# Designing a minibinder against ribosomal protein uL10

How should a small protein cover a greasy surface with charges scattered around it? That was the problem posed by this site on bacterial uL10, a protein of the large ribosomal subunit. Its leucines and valines offered nonpolar surface to bury, while nearby arginines and aspartates needed either water or a polar partner.

The target sequence: MPTPEKARQIEEISDILRTASVAILTDYRGLNVAELTAFRRRLQEHQANLRVVKNTLTRIAAERTGNQVITPLLEGPTALVYTTADPVTAAKLAVEFARQSRILTIKGALLGGQLLAVADVEALATLPPREELLAKVVGGLQAPLYGLVSVLSGPIRGLLYVLQARVRQLEGEGAAEAA

The starting binder, with 63 residues and two helices: DEDDEFSDEDKEEYLKEAKSLLRIAKILANYYKKKAESEDDKKVIEILEEYMDLFREFIDELD

Predicted complex (target, then binder):
């Protein structure tokens, strides 16, 4: 039976894994206290949080919540970047900080019971946040495509510009017929 | 055709990125389907499904 303190920590981590829209696993080795504090504050400004966790307790929490898929990522020091709000925002902040610090590394993430590799977290970070997606619905179907082009990497964005030009040509012809 | 404008290495990078975006859009859509009861969640799901269609077309064009 774990001590009362360990049992409390396991339950707290279990609550995070159960309720978070995304929990991003990071290695924070090499960050100083000032950097980690600044990162935590930035996350908190965006309804996200940072929590350093013990891997042994986190493995137990993952087992209790049916999230054992993250167990291979629990090697070396682990901090969770997590939110109950928009998972895209949390991913953007974690990826941005990893790039800026060049010290923080992303190990992967848990989203909706699915294991995300590093490339998946980076892709998640490129999508529009929920609020931006909803704003584009008010503007119609074409607005989501234009919004997507603005957030994509340069090479894919170039190809999408070509496809969007063809879509606009076809929509012009279709709109005339529908009128 | 546009195949001659991209190197094989560029196509590989584009495919990897597009496949990751497709996978993430699926995961997000499923998350909102499981979580969701609001009308806004349904709208987000529809947009994510449109992005999935776009990413599939992009992959098919390159592959």

All structures and binding effects here were computational predictions, with no experimental measurements behind them. Each step was compared with the parent sequence, meaning the best design up to that point. Residues belong to the binder unless labelled as the target's.

1. I24V was predicted to be strongly beneficial. On the first helix, I24 had rested against target L116, D120 and L124, and valine kept D120 and L124 while giving up L116. Valine has the same branching with one less carbon, so it may have fitted a tight space more comfortably. The edit entered the parent sequence.

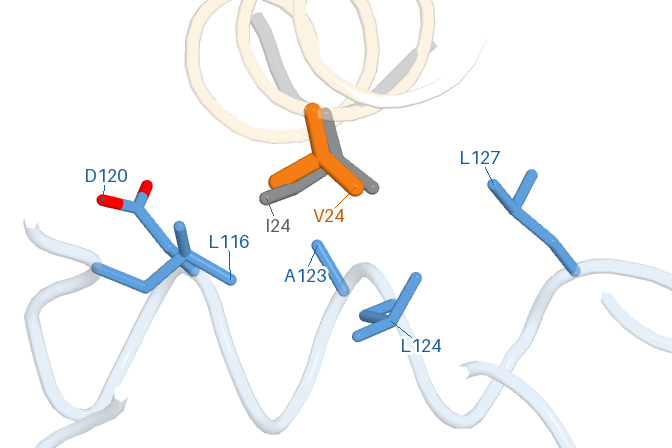
I24V beside target L116, D120, A123, L124 and L127, with the old side chain in gray, the new one in orange and target residues in blue. Each close-up shows one of several predicted models, with close polar atoms joined by dashes; the description keeps to bonds found in a majority of the models.

2. V24I+Y31N+Y32D ranked far lower and was discarded. In the parent sequence, V24 met target D120 and L124, Y31 lay against target S21 and L111, and Y32 grazed target D86, P87 and R130. The variant could not be placed reliably, leaving its contacts unknown. Undoing the previous gain and removing two aromatic rings could both have contributed.

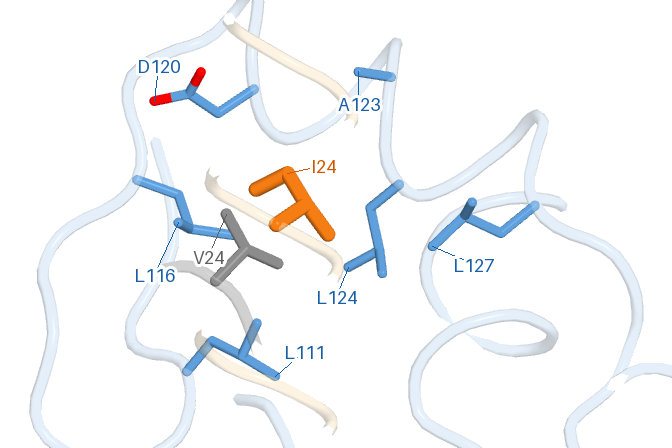
V24I among target L111, L116, D120, A123, L124 and L127.

3. I47A was predicted to boost binding and was carried forward. On the second helix, isoleucine had reached target L133, V137 and P144, whereas alanine retained only L133. Meanwhile, K43 gained contact with target L134, and F55 with target L127. The smaller side chain perhaps let the rest of the helix settle against the surface.

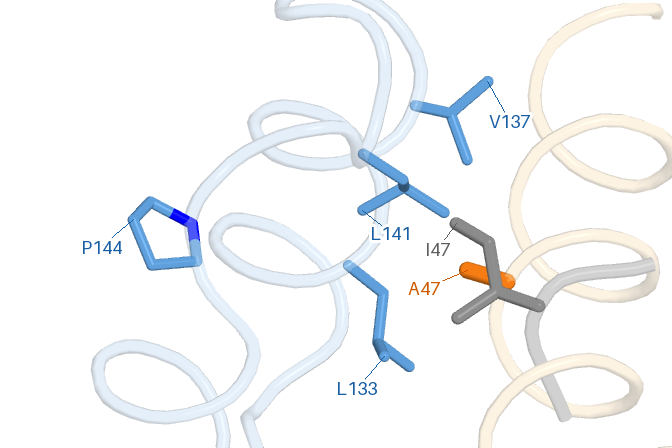
I47A with target L133, V137, L141 and P144.

4. D8P was predicted to be deleterious and was dropped. Neither residue made a lasting contact with the target, so the interface offered no explanation. Proline restricts the backbone and lacks an amide hydrogen, which may have disturbed the first helix.

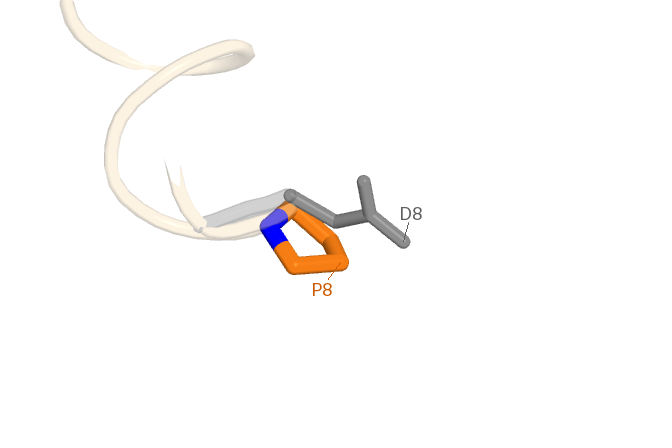
D8P, with no target residue near enough to show.

5. E2P was predicted to be neutral, and the parent sequence stayed as it was. This position sat in a loop near the N-terminus, where neither glutamate nor proline steadily engaged the target. A loop probably accommodated proline more easily than a helix did.

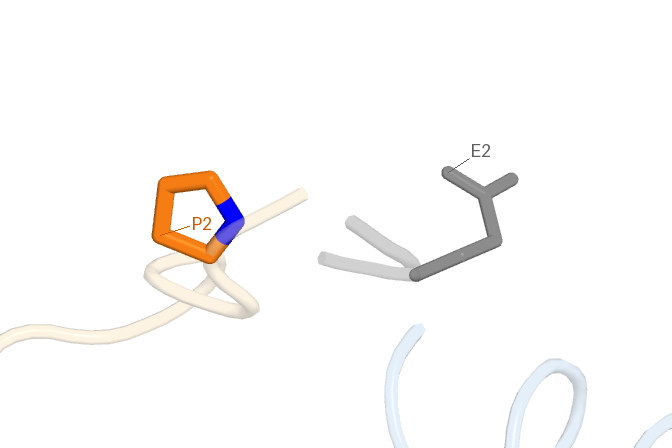
E2P, with the old binder overlaid on the new pose and no target residue within drawing range.

6. Y31S left the design less likely to bind, by the model, and was rejected. The tyrosine on the first helix had covered target S21 and L111, but serine only brushed L111, and I27 also lost target L116. Serine preserved a hydroxyl group, suggesting that the ring's reach and nonpolar surface were what mattered.

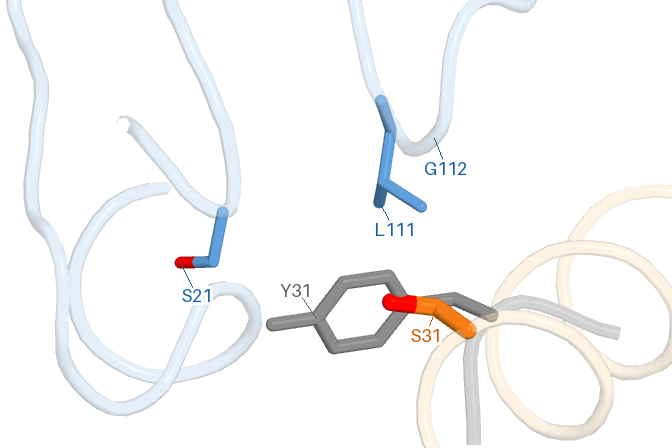
Y31S next to target S21, L111 and G112.

7. E2P+S20I+E46R ranked lower and was not kept. On the first helix, S20 had skimmed target A119, D120 and A123, and isoleucine made firmer contact with A119. Position 46 only grazed target V137 before and after its charge reversal, while position 2 stayed unengaged. These contacts did not explain the decline. E2P had been neutral alone, which cast suspicion on the other edits without separating them.

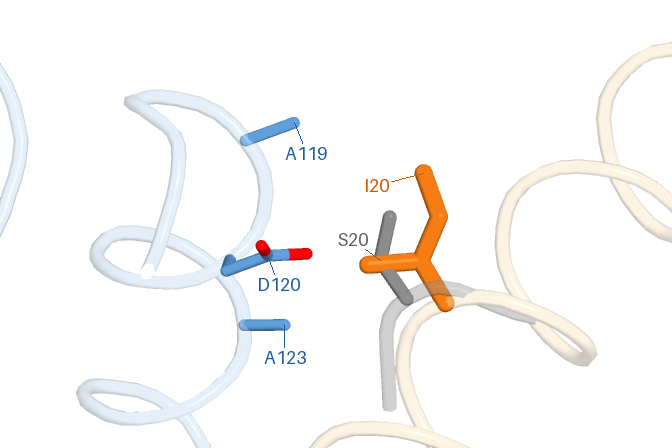
S20I facing target A119, D120 and A123.

8. E17G was predicted to be tolerated, with no clear gain, and was not adopted. A glancing contact between the glutamate and target S153 disappeared, while L28 picked up target L111. The side chain at this first-helix position apparently contributed little.

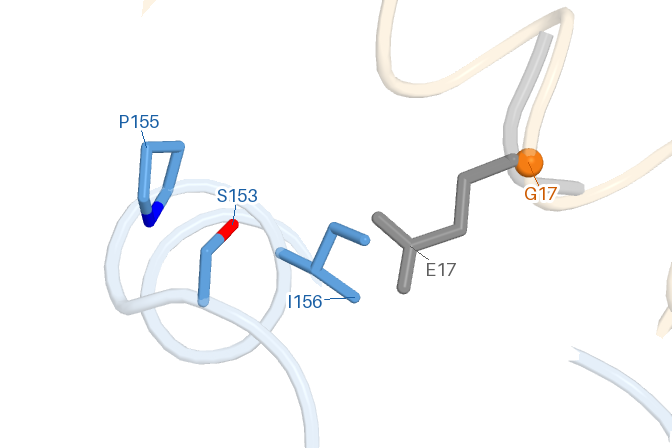
E17G near target S153, P155 and I156.

9. S20E+F58Y+L62A was predicted to be highly damaging and was set aside. On the second helix, F58 had nestled against target L159, L160 and L163, whereas tyrosine met target L159 and V162. E20 only skimmed target A123, and position 62 had no steady partner in either form. E17 gained target P155 and V24 gained target A123, but F55 lost target L127. A hydroxyl among leucines or an acid near target D120 could have been costly, though neither was tested alone.

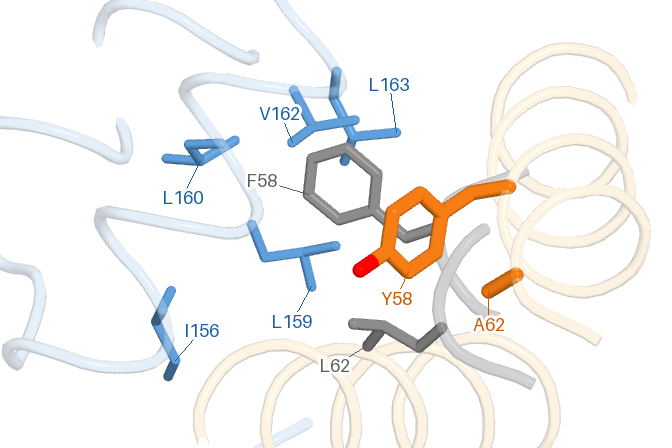
F58Y and L62A with target I156, L159, L160, V162 and L163.

10. E17Q+L54P+F58W was predicted to diminish binding, so the parent sequence stood. Proline lost the contact L54 had made with target L145, tryptophan kept target L160 and L163 but lost L159, and Q17 remained peripheral. Target L127 exchanged F55 for A25 and Y51, and Y51 left target L133. Proline within the second helix was a plausible cause, although the bulkier ring may also have mattered.

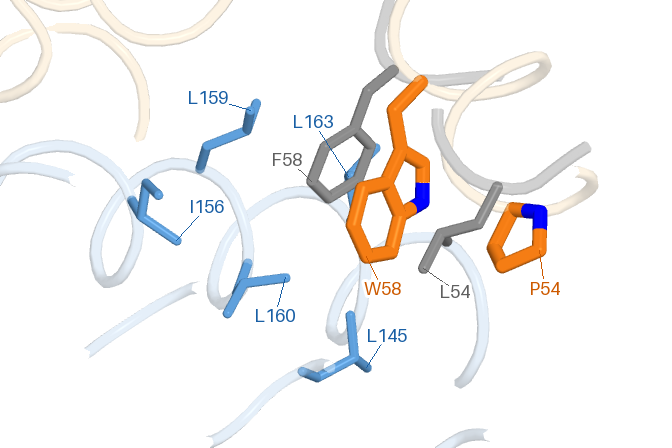
F58W and L54P alongside target L145, I156, L159, L160 and L163.

11. S20V+L21I+D41W made the design far less likely to bind, by the model, and went no further. V20 met target A119, and I21 added target I156 to the existing contact with A123. Tryptophan lay against target R130, replacing the salt bridge from D41. Other first-helix contacts formed, but I27, Y51 and F55 lost target L111, L133 and L127, respectively. Losing the arginine's polar partner may have hurt, as may placing two beta-branched residues side by side in a helix.

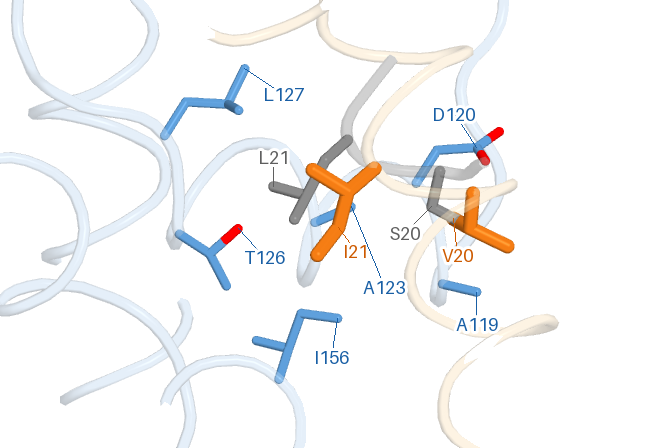
L21I and S20V with target A119, D120, A123, T126, L127 and I156.

12. D41N ranked about level with the parent sequence and was not retained. On the second helix, the salt bridge to target R130 became a hydrogen bond, and E61 gained a salt bridge with target R166. A neutral polar partner therefore seemed adequate for target R130, although the new charge pair may have offset some loss.

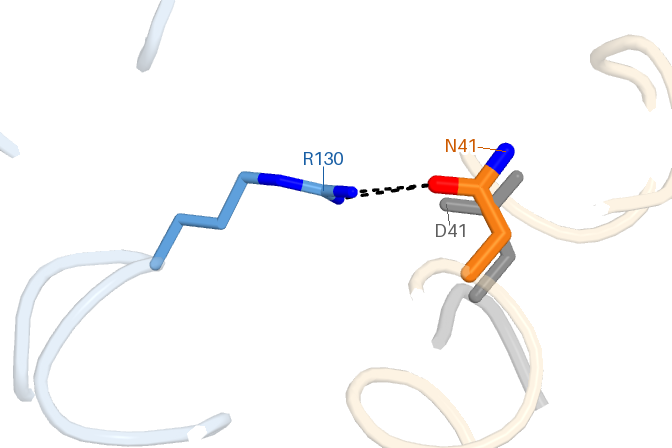
D41N opposite target R130.

13. Y14W+A25R+D40E was predicted to be severely deleterious and was abandoned. Previously, Y14 had contacted target P155, A25 had lightly touched target L127, and D40 had leaned on target L134. No dependable arrangement emerged for the new complex. All three side chains grew, so crowding was possible, particularly with arginine facing a leucine, but no single edit could be blamed.

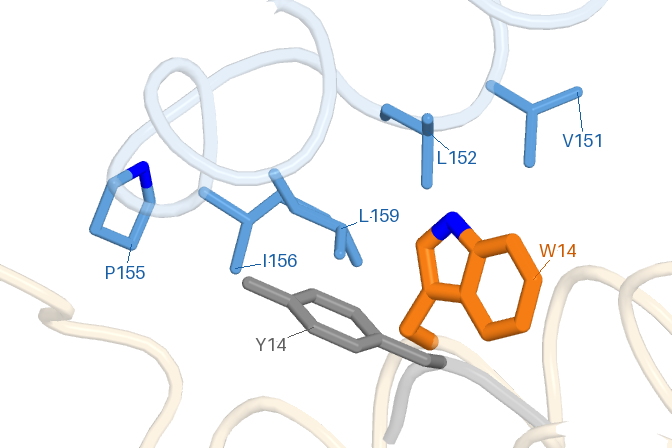
Y14W with target V151, L152, P155, I156 and L159.

14. F6Q+A18S+F55Y ranked lower and was passed over. Positions 6 and 18 lacked steady target contacts before and after. On the second helix, F55 had sat against target L127 and L152, but tyrosine merely brushed target P155. The binder shifted, with K43 losing target L134 and Y51 trading target L133 for L127. The added hydroxyl may have suited the leucine surface poorly, though its effect was not isolated.

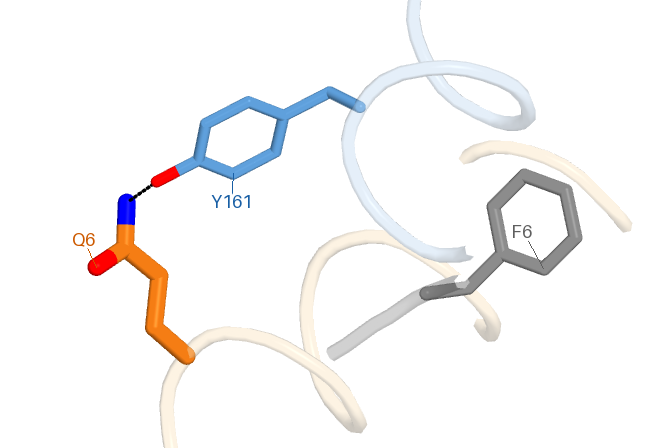
F6Q and target Y161, with the old binder superimposed on the new pose.

15. V44D was predicted to diminish binding sharply and was rejected. From the second helix, valine had fitted against target R130, L133 and L134, whereas aspartate met target V138 instead. D40 and K43 both lost target L134, and Y51 lost target L133. Despite the nearby arginine, burying a carboxylate beside leucines was probably too costly.

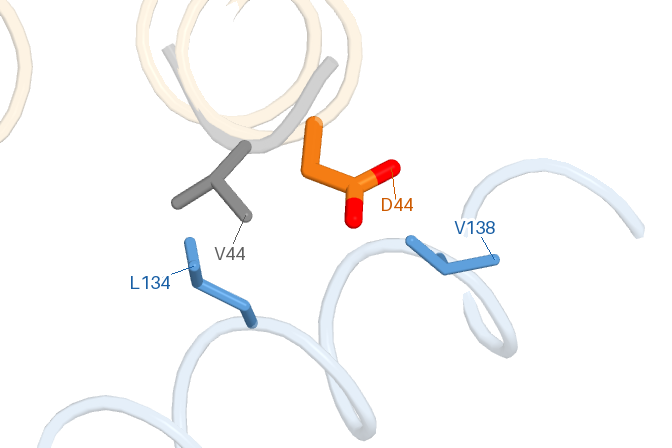
V44D with target L134 and V138, the old binder overlaid on the new pose.

16. E17G+D41N+F58A was predicted to be advantageous and gave the new parent sequence. Position 17 exchanged a faint contact with target S153 for one with L159, and N41 hydrogen-bonded to target R130 in place of the salt bridge. Where F58 had pressed against target L159, L160 and L163, alanine only grazed L159 and L163. Because E17G and D41N had each been neutral, removing the ring may have eased the fit. However, F58A was never tried alone, and the gain could have required the combination.

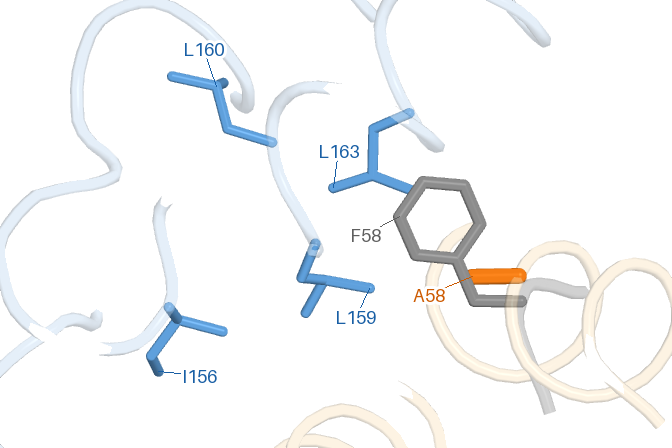
F58A beside target I156, L159, L160 and L163.

The best design came from step 16 and carried E17G+I24V+D41N+I47A+F58A. It ranked far higher than the starting binder, and its interface was modelled with confidence.

The final sequence: DEDDEFSDEDKEEYLKGAKSLLRVAKILANYYKKKAESEDNKKVIEALEEYMDLFREAIDELD

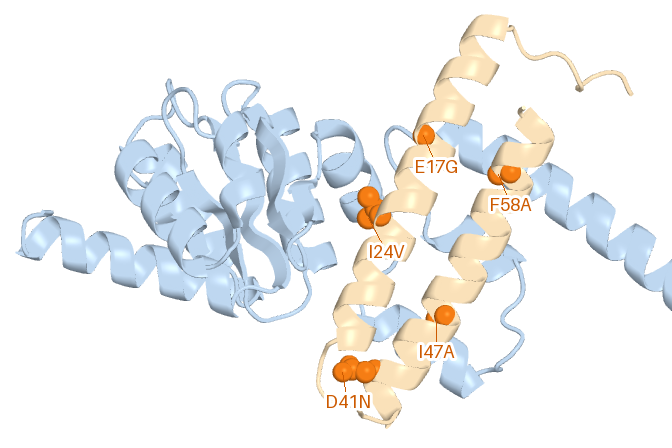
The final complex, with the target in pale blue, the binder in pale orange and side chains changed from the start as orange spheres.

Overall, the predictions favored nonpolar side chains sized to their surroundings. On the first helix, that meant a compact valine at 24 against target D120 and L124, and a tyrosine at 31 against target L111. L21 and I27 extended this surface, while R23, never edited, paired with target D120 and the backbone of target L115.

On the second helix, the predictions favored a nonpolar V44 against target L133 and L134, a small residue at 47, and aspartate or asparagine at 41 for target R130. Alanine suited position 58, at least alongside G17 and N41. L48, Y51, L54 and F55 covered target leucines, and E57 paired with target R166. The clearest things to avoid were an acid at 44, serine in place of the ring at 31, and proline within a helix. Combined edits also argued, less firmly, against tyrosine at 55 or 58 and tryptophan at 41 or 58.